Engineer: The target is a DUF6415 family natural product biosynthesis protein from Streptomyces.

Target sequence: MNHDDSLFSTDSHTLRRLLAALGRTDQAALPVDLLTIAHTVEQALARRLDLPERAWVDITTTKLRGHVHLLLREDLGDTDAPPARAVHREAYALLDPRVRPGPDTPPFTAYEHLRALAAVAESLTALYRSHRTGKER

Starting minibinder: SEEEEEEEVSEEEEEKVERLERLFAILKAARESFEPIKRGPGGEEALLQFIASFFREAMGLSKEELRRLLRILLRRQERAEQ

Analyst: Every structure and outcome here is a computed prediction, with no experimental confirmation.

Engineer: Is mutating the binder with F34H and F54M a gain or a loss for binding?

Analyst: A predicted loss. Binder Phe34, in helix 1, lies against target Trp56 and Ile59, while binder Phe54, in helix 2, covers target Ile59, Thr62 and Lys63. The variant cannot be placed reliably, so neither mutation can be singled out. We keep the starting design.

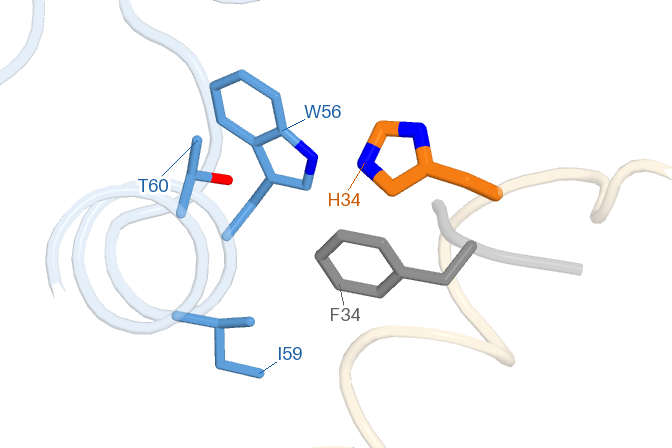
F34H on the earlier pose near target Trp56, Ile59 and Thr60, with the old side chain gray, the new one orange and target residues blue. Here and below, any dashes link polar atoms that lie close in one sampled model; the text goes by what most predictions agree on, which may be fewer bonds.

Engineer: Does K28H improve recognition of the target?

Analyst: No, predicted recognition is about the same. Lysine and histidine both rest against target Phe8 from helix 1, suggesting that either supplies enough surface. Lys28 stays.

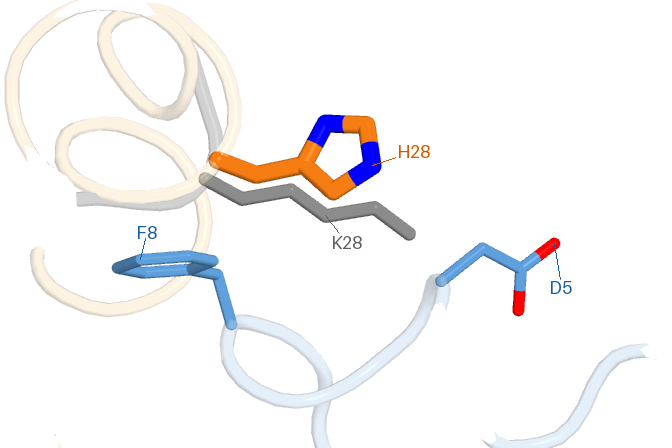
K28H beside target Asp5 and Phe8.

Engineer: Does Q49H gain or lose affinity compared with the running best?

Analyst: It loses predicted affinity. Binder Gln49, in helix 2, hydrogen-bonds to target Thr25 and the backbone of target Ala21. A rigid ring may not reproduce those bonds, though the variant's pose is too uncertain to tell. Gln49 stays.

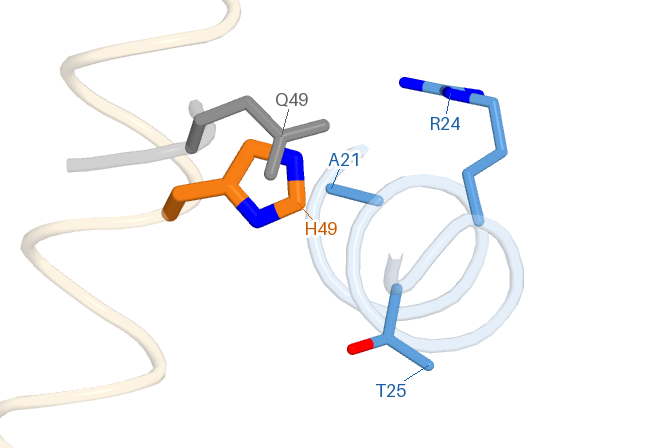
Q49H near target Ala21, Arg24 and Thr25.

Engineer: Do K38R and L73F together hurt binding?

Analyst: No, they are predicted to help, and both enter the running best. In helix 3, binder Leu73 touches target Leu15, whereas phenylalanine also reaches target Thr10. Binder position 38 only grazes the target, at Asp4 before and Leu7 after. The broader ring is a plausible cause, but neither mutation is tested alone.

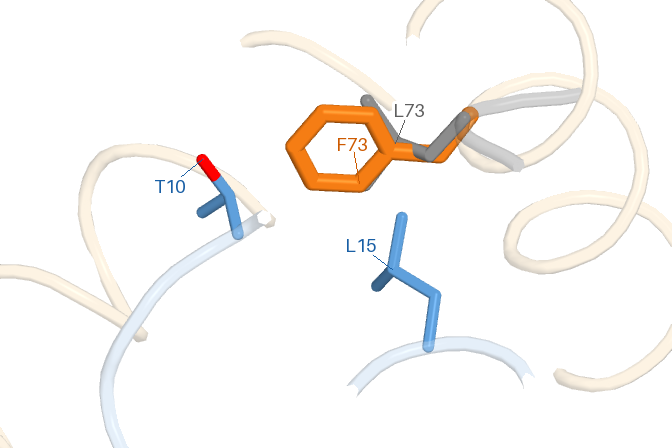
L73F with target Thr10 and Leu15, the old binder overlaid on the new pose.

Engineer: After F34L, does binding go down?

Analyst: No, it goes up in the prediction, so Leu34 is carried forward. This helix 1 position trades contact with target Ile59 for target Phe8 as the pose shifts, and binder Phe50 picks up target Thr62. The smaller hydrophobic side chain may let the binder settle more comfortably.

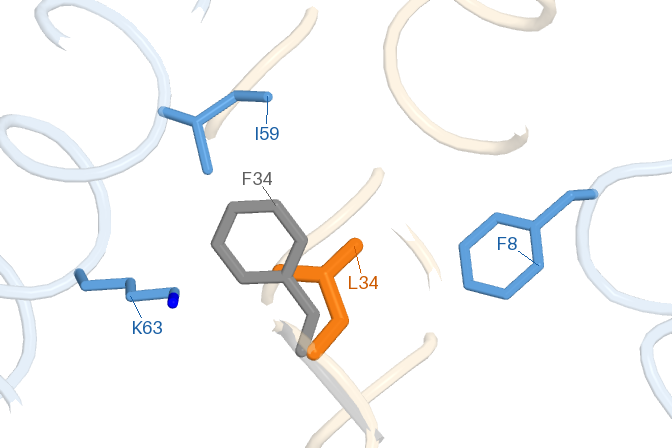
F34L with target Phe8, Ile59 and Lys63, the old binder overlaid on the new pose.

Engineer: Is L70F a gain or a loss?

Analyst: A large predicted loss, so Leu70 stays. From helix 3, leucine contacts target Leu18 and Leu19. The ring meets target Leu15, Leu18 and Leu22 instead, while binder Phe24 loses target Phe8 and binder Phe55 loses target Leu18. The extra bulk probably disturbs neighboring packing.

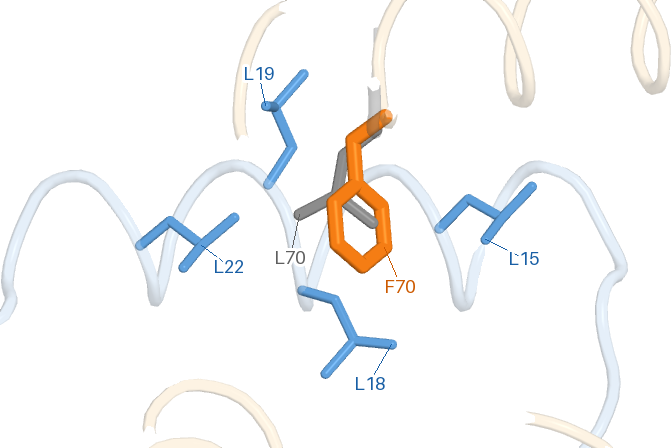
L70F among target Leu15, Leu18, Leu19 and Leu22.

Engineer: Does I26F improve recognition?

Analyst: Yes, predicted recognition improves greatly, and Phe26 joins the running best. In helix 1, isoleucine touches target Ala55, while phenylalanine lies against target Asp58 and Ile59. Binder Phe54 and Glu57 also gain packing against target Lys63. The broad ring seems to fit this surface better.

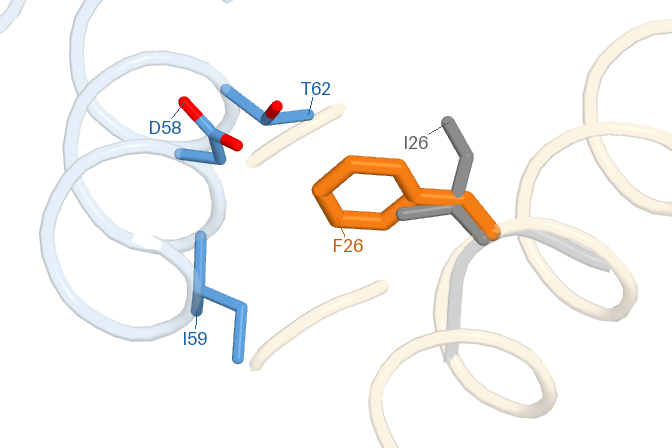
I26F with target Asp58, Ile59 and Thr62, the old binder overlaid on the new pose.

Engineer: Does F26I with E57D gain or lose affinity?

Analyst: It loses predicted affinity, and the pair is dropped. Binder Ile26 merely brushes target Ala55. In helix 2, binder Glu57 hydrogen-bonds to target Thr40 and His67; the shorter aspartate switches to target Thr62 and forms salt bridges with target Arg65 and Arg100. Undoing the helpful ring could explain the loss, so aspartate's own effect is unclear.

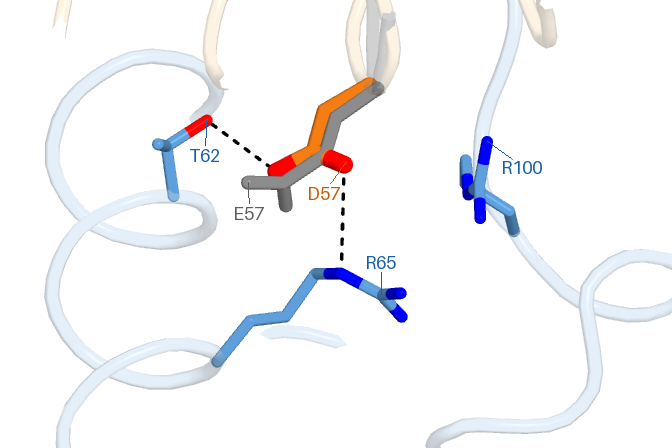
E57D with target Thr62, Arg65 and Arg100, the old binder overlaid on the new pose.

Engineer: Does F26K hurt binding?

Analyst: Yes, it is predicted to hurt. Lysine keeps contact with target Ile59 and trades target Asp58 for Thr62, but brings a positive charge near target Arg100. Repulsion and the missing ring may both contribute. Phe26 stays.

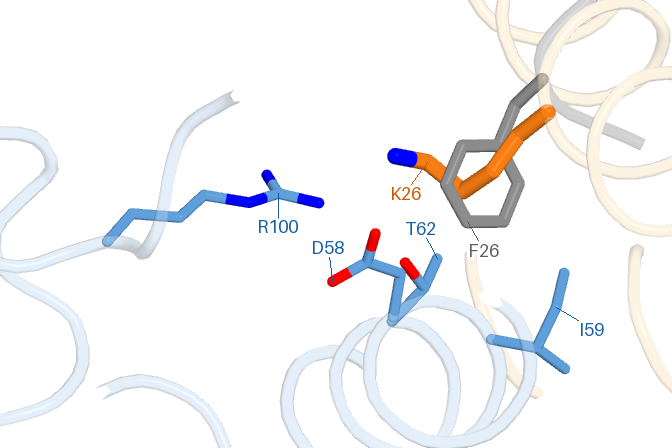
F26K near target Asp58, Ile59, Thr62 and Arg100.

Engineer: After E44H and K63M, does binding go down?

Analyst: Yes, predicted binding falls, so neither is kept. In helix 2, binder His44 still touches target Leu7 but lacks glutamate's salt bridge to target Arg17. In helix 3, binder Met63 packs against target Leu22 and Thr25 but cannot make lysine's hydrogen bonds to their backbones. Either missing interaction could matter.

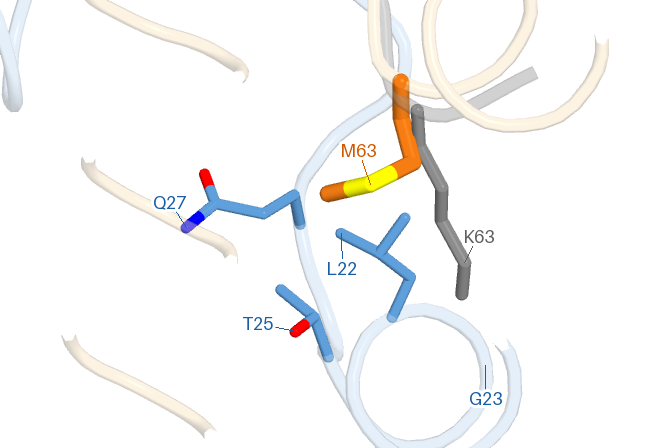
K63M beside target Leu22, Gly23, Thr25 and Gln27.

Engineer: Is E57A with R67Q a gain or a loss?

Analyst: A large predicted loss, and both are dropped. Binder Ala57 still touches target Lys63 and His67, but loses target Thr36 and the hydrogen bonds to target Thr40 and His67. In helix 3, binder Gln67 sits closer against target Leu19 and Leu22 than arginine does. I suspect the lost bonds, though the pairing prevents a firm answer.

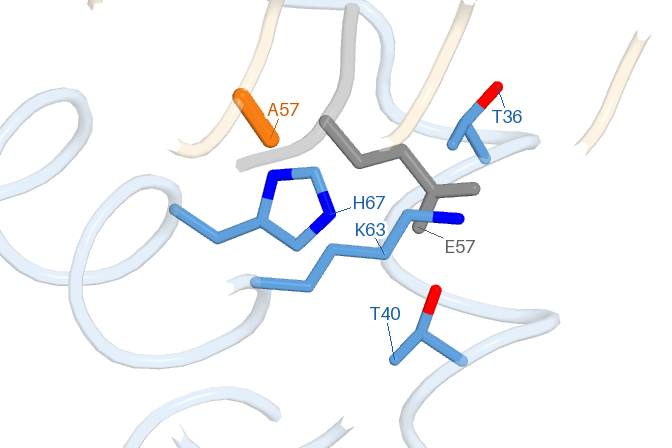
E57A near target Thr36, Thr40, Lys63 and His67.

Engineer: Does S33G improve recognition?

Analyst: No, predicted recognition worsens. Binder Ser33 hydrogen-bonds to target Glu53, which glycine hardly reaches. Glycine lacks the hydroxyl and may also loosen helix 1. Ser33 stays.

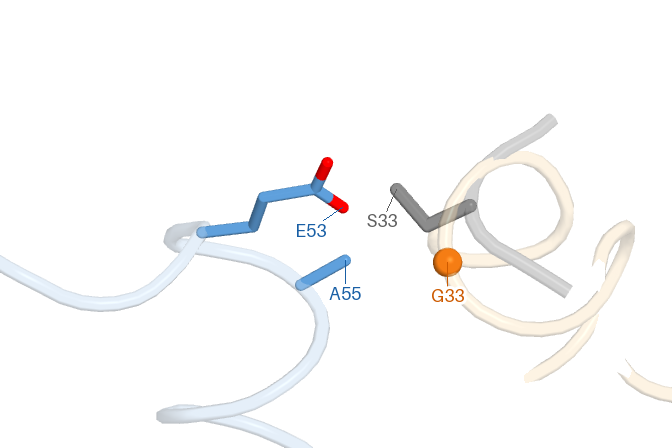
S33G near target Glu53 and Ala55.

Engineer: Does A58E gain or lose affinity?

Analyst: It loses much of its predicted affinity. Binder Ala58, in helix 2, fits against target Thr62. Glutamate puts a negative charge near target Asp58, the pose shifts, and binder Phe26 loses that residue. Repulsion is a likely cause, and Ala58 stays.

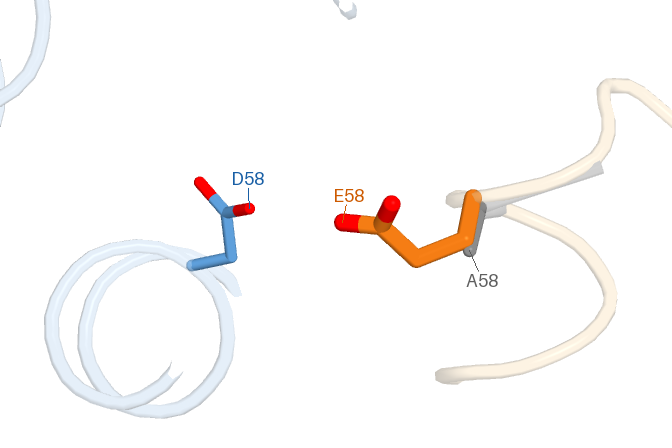
A58E near target Asp58, the old binder overlaid on the new pose.

Engineer: Does E78K hurt binding?

Analyst: Yes, badly, according to the prediction. Binder Glu78, in helix 3, forms a salt bridge with target Arg16, while lysine sets two positive charges side by side. Binder Phe24 also loses target Phe8, Leu15 and Leu18, suggesting that the disruption spreads. Glu78 stays.

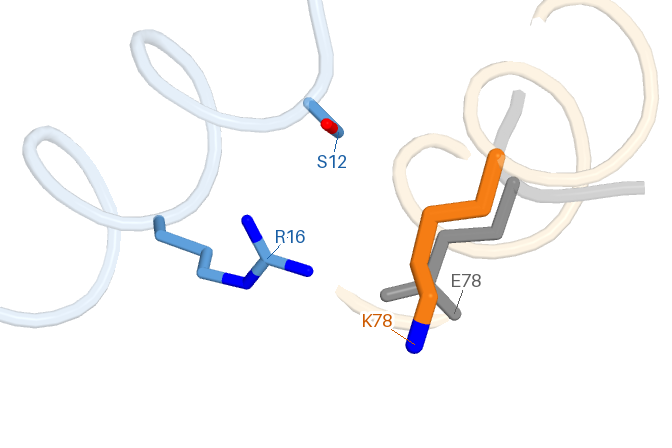
E78K near target Ser12 and Arg16, the old binder overlaid on the new pose.

Engineer: After I51V, does binding go down?

Analyst: Yes, it is expected to go down. Binder Ile51, in helix 2, spans target Phe8 and Leu18. Valine, one carbon smaller, reaches only Leu18, probably leaving a gap. Ile51 stays.

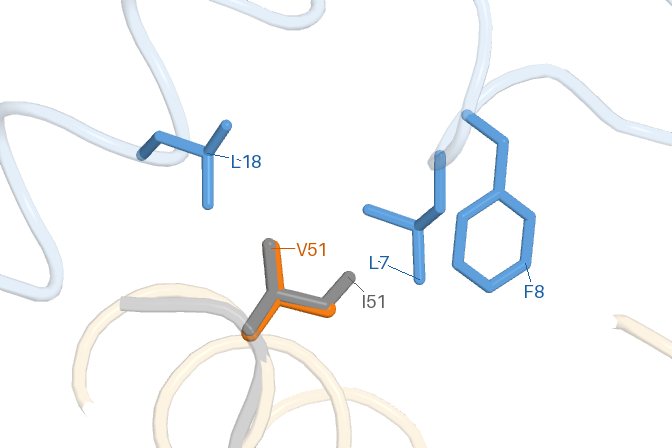
I51V near target Leu7, Phe8 and Leu18.

Engineer: Is E3A a gain or a loss?

Analyst: A large predicted loss, so Glu3 stays. Neither side chain in this binder loop makes a lasting contact with the target, and the contacts do not explain the result.

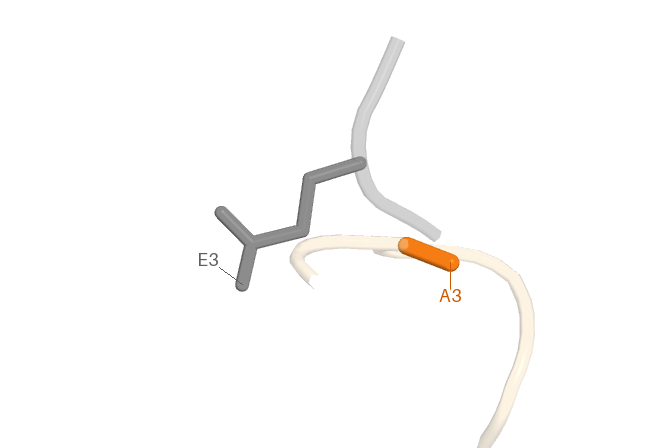
E3A, with no target residue close enough to draw.

Engineer: Does A52L improve recognition?

Analyst: No, predicted recognition worsens. Binder Ala52, in helix 2, only skims target Leu18 and Leu22. Leucine presses against both and target Ala21, but binder Leu48 loses target Arg17. The added bulk may crowd the site, so Ala52 stays.

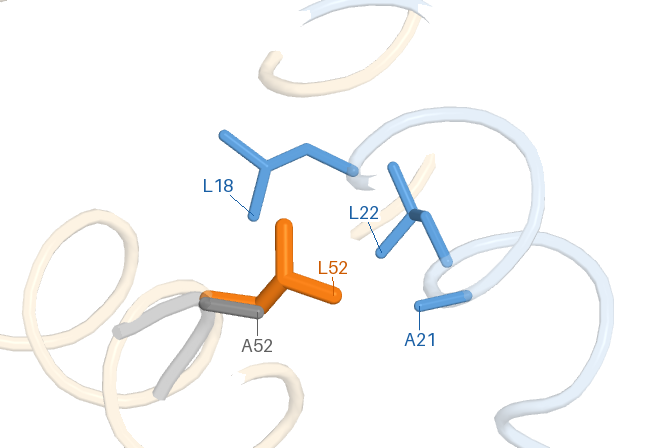
A52L among target Leu18, Ala21 and Leu22.

Engineer: Does R56G gain or lose affinity?

Analyst: It loses a great deal of predicted affinity. Binder Arg56 only lightly touches target Leu22, Gln27 and Asp33, and glycine makes no stable contact. That seems too little to explain the drop; glycine may destabilize helix 2. Arg56 stays.

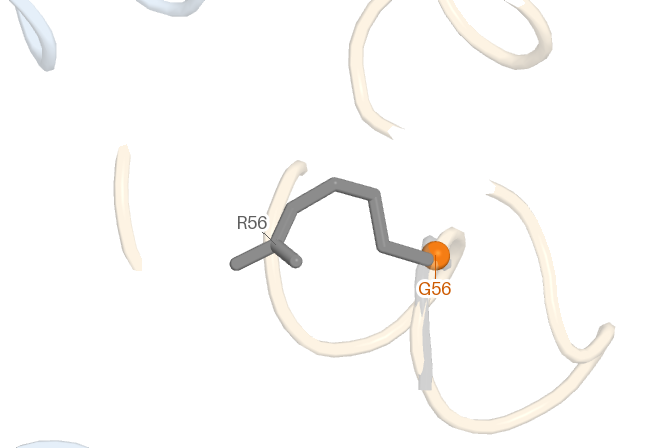
R56G, the old binder overlaid on the new pose, with no target residue close enough to draw.

Engineer: Does E44D hurt binding?

Analyst: Yes, it is predicted to hurt severely, so Glu44 stays. Aspartate keeps both the contact with target Leu7 and the salt bridge to target Arg17. Elsewhere, binder Phe26 loses target Asp58 and binder Phe54 loses target Lys63. Keeping the bridge with a shorter side chain may strain the fit, but the local contacts do not settle it.

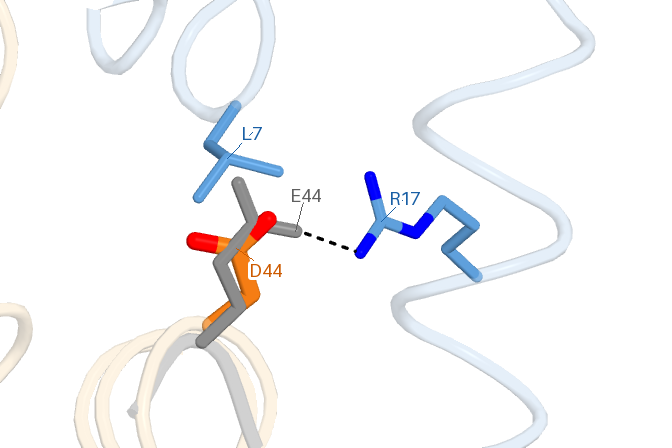
E44D with target Leu7 and Arg17, the old binder overlaid on the new pose.

Engineer: Which design is best overall?

Analyst: The one carrying I26F, F34L, K38R and L73F. Its interface is confidently modelled, and its predicted binding is far better than the starting design's.

Final sequence: SEEEEEEEVSEEEEEKVERLERLFAFLKAARESLEPIRRGPGGEEALLQFIASFFREAMGLSKEELRRLLRIFLRRQERAEQ

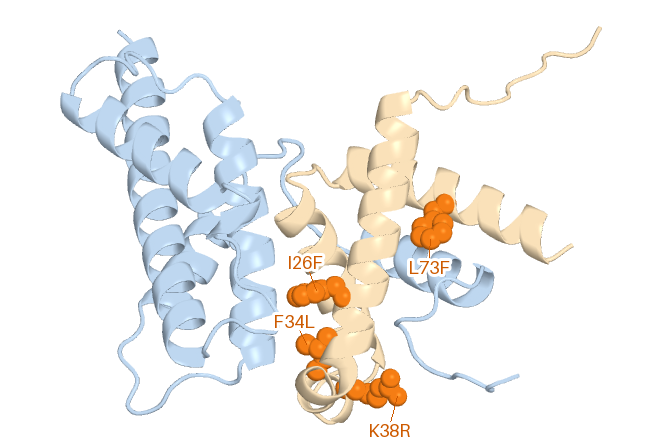
The final complex, with the target pale blue, the binder pale orange and side chains that differ from the start as orange spheres.

Engineer: What does this target want from a binder?

Analyst: The predictions favor hydrophobic side chains of well-matched size around target Leu7, Phe8, Leu15, Leu18, Leu19 and Leu22. Binder Phe24, Leu27, Leu34, Leu47, Leu48, Ile51, Leu66, Leu70, Phe73 and Leu74 supply them. A second patch, around target Ile59, takes the aromatic rings of binder Phe26 and Phe54.

Around these patches, the predictions favor glutamate at binder positions 44 and 78, facing target Arg17 and Arg16, and hydrogen bonds from binder Ser33, Gln49, Glu57 and Lys63, although the last two are only changed alongside other mutations.

They disfavor extra bulk at binder positions 52 and 70, shortening at 44 and 51, glycine at helical positions 33 and 56, and like charges near target Arg16, Asp58 or Arg100. They also favor keeping binder Glu3, for reasons the interface does not reveal.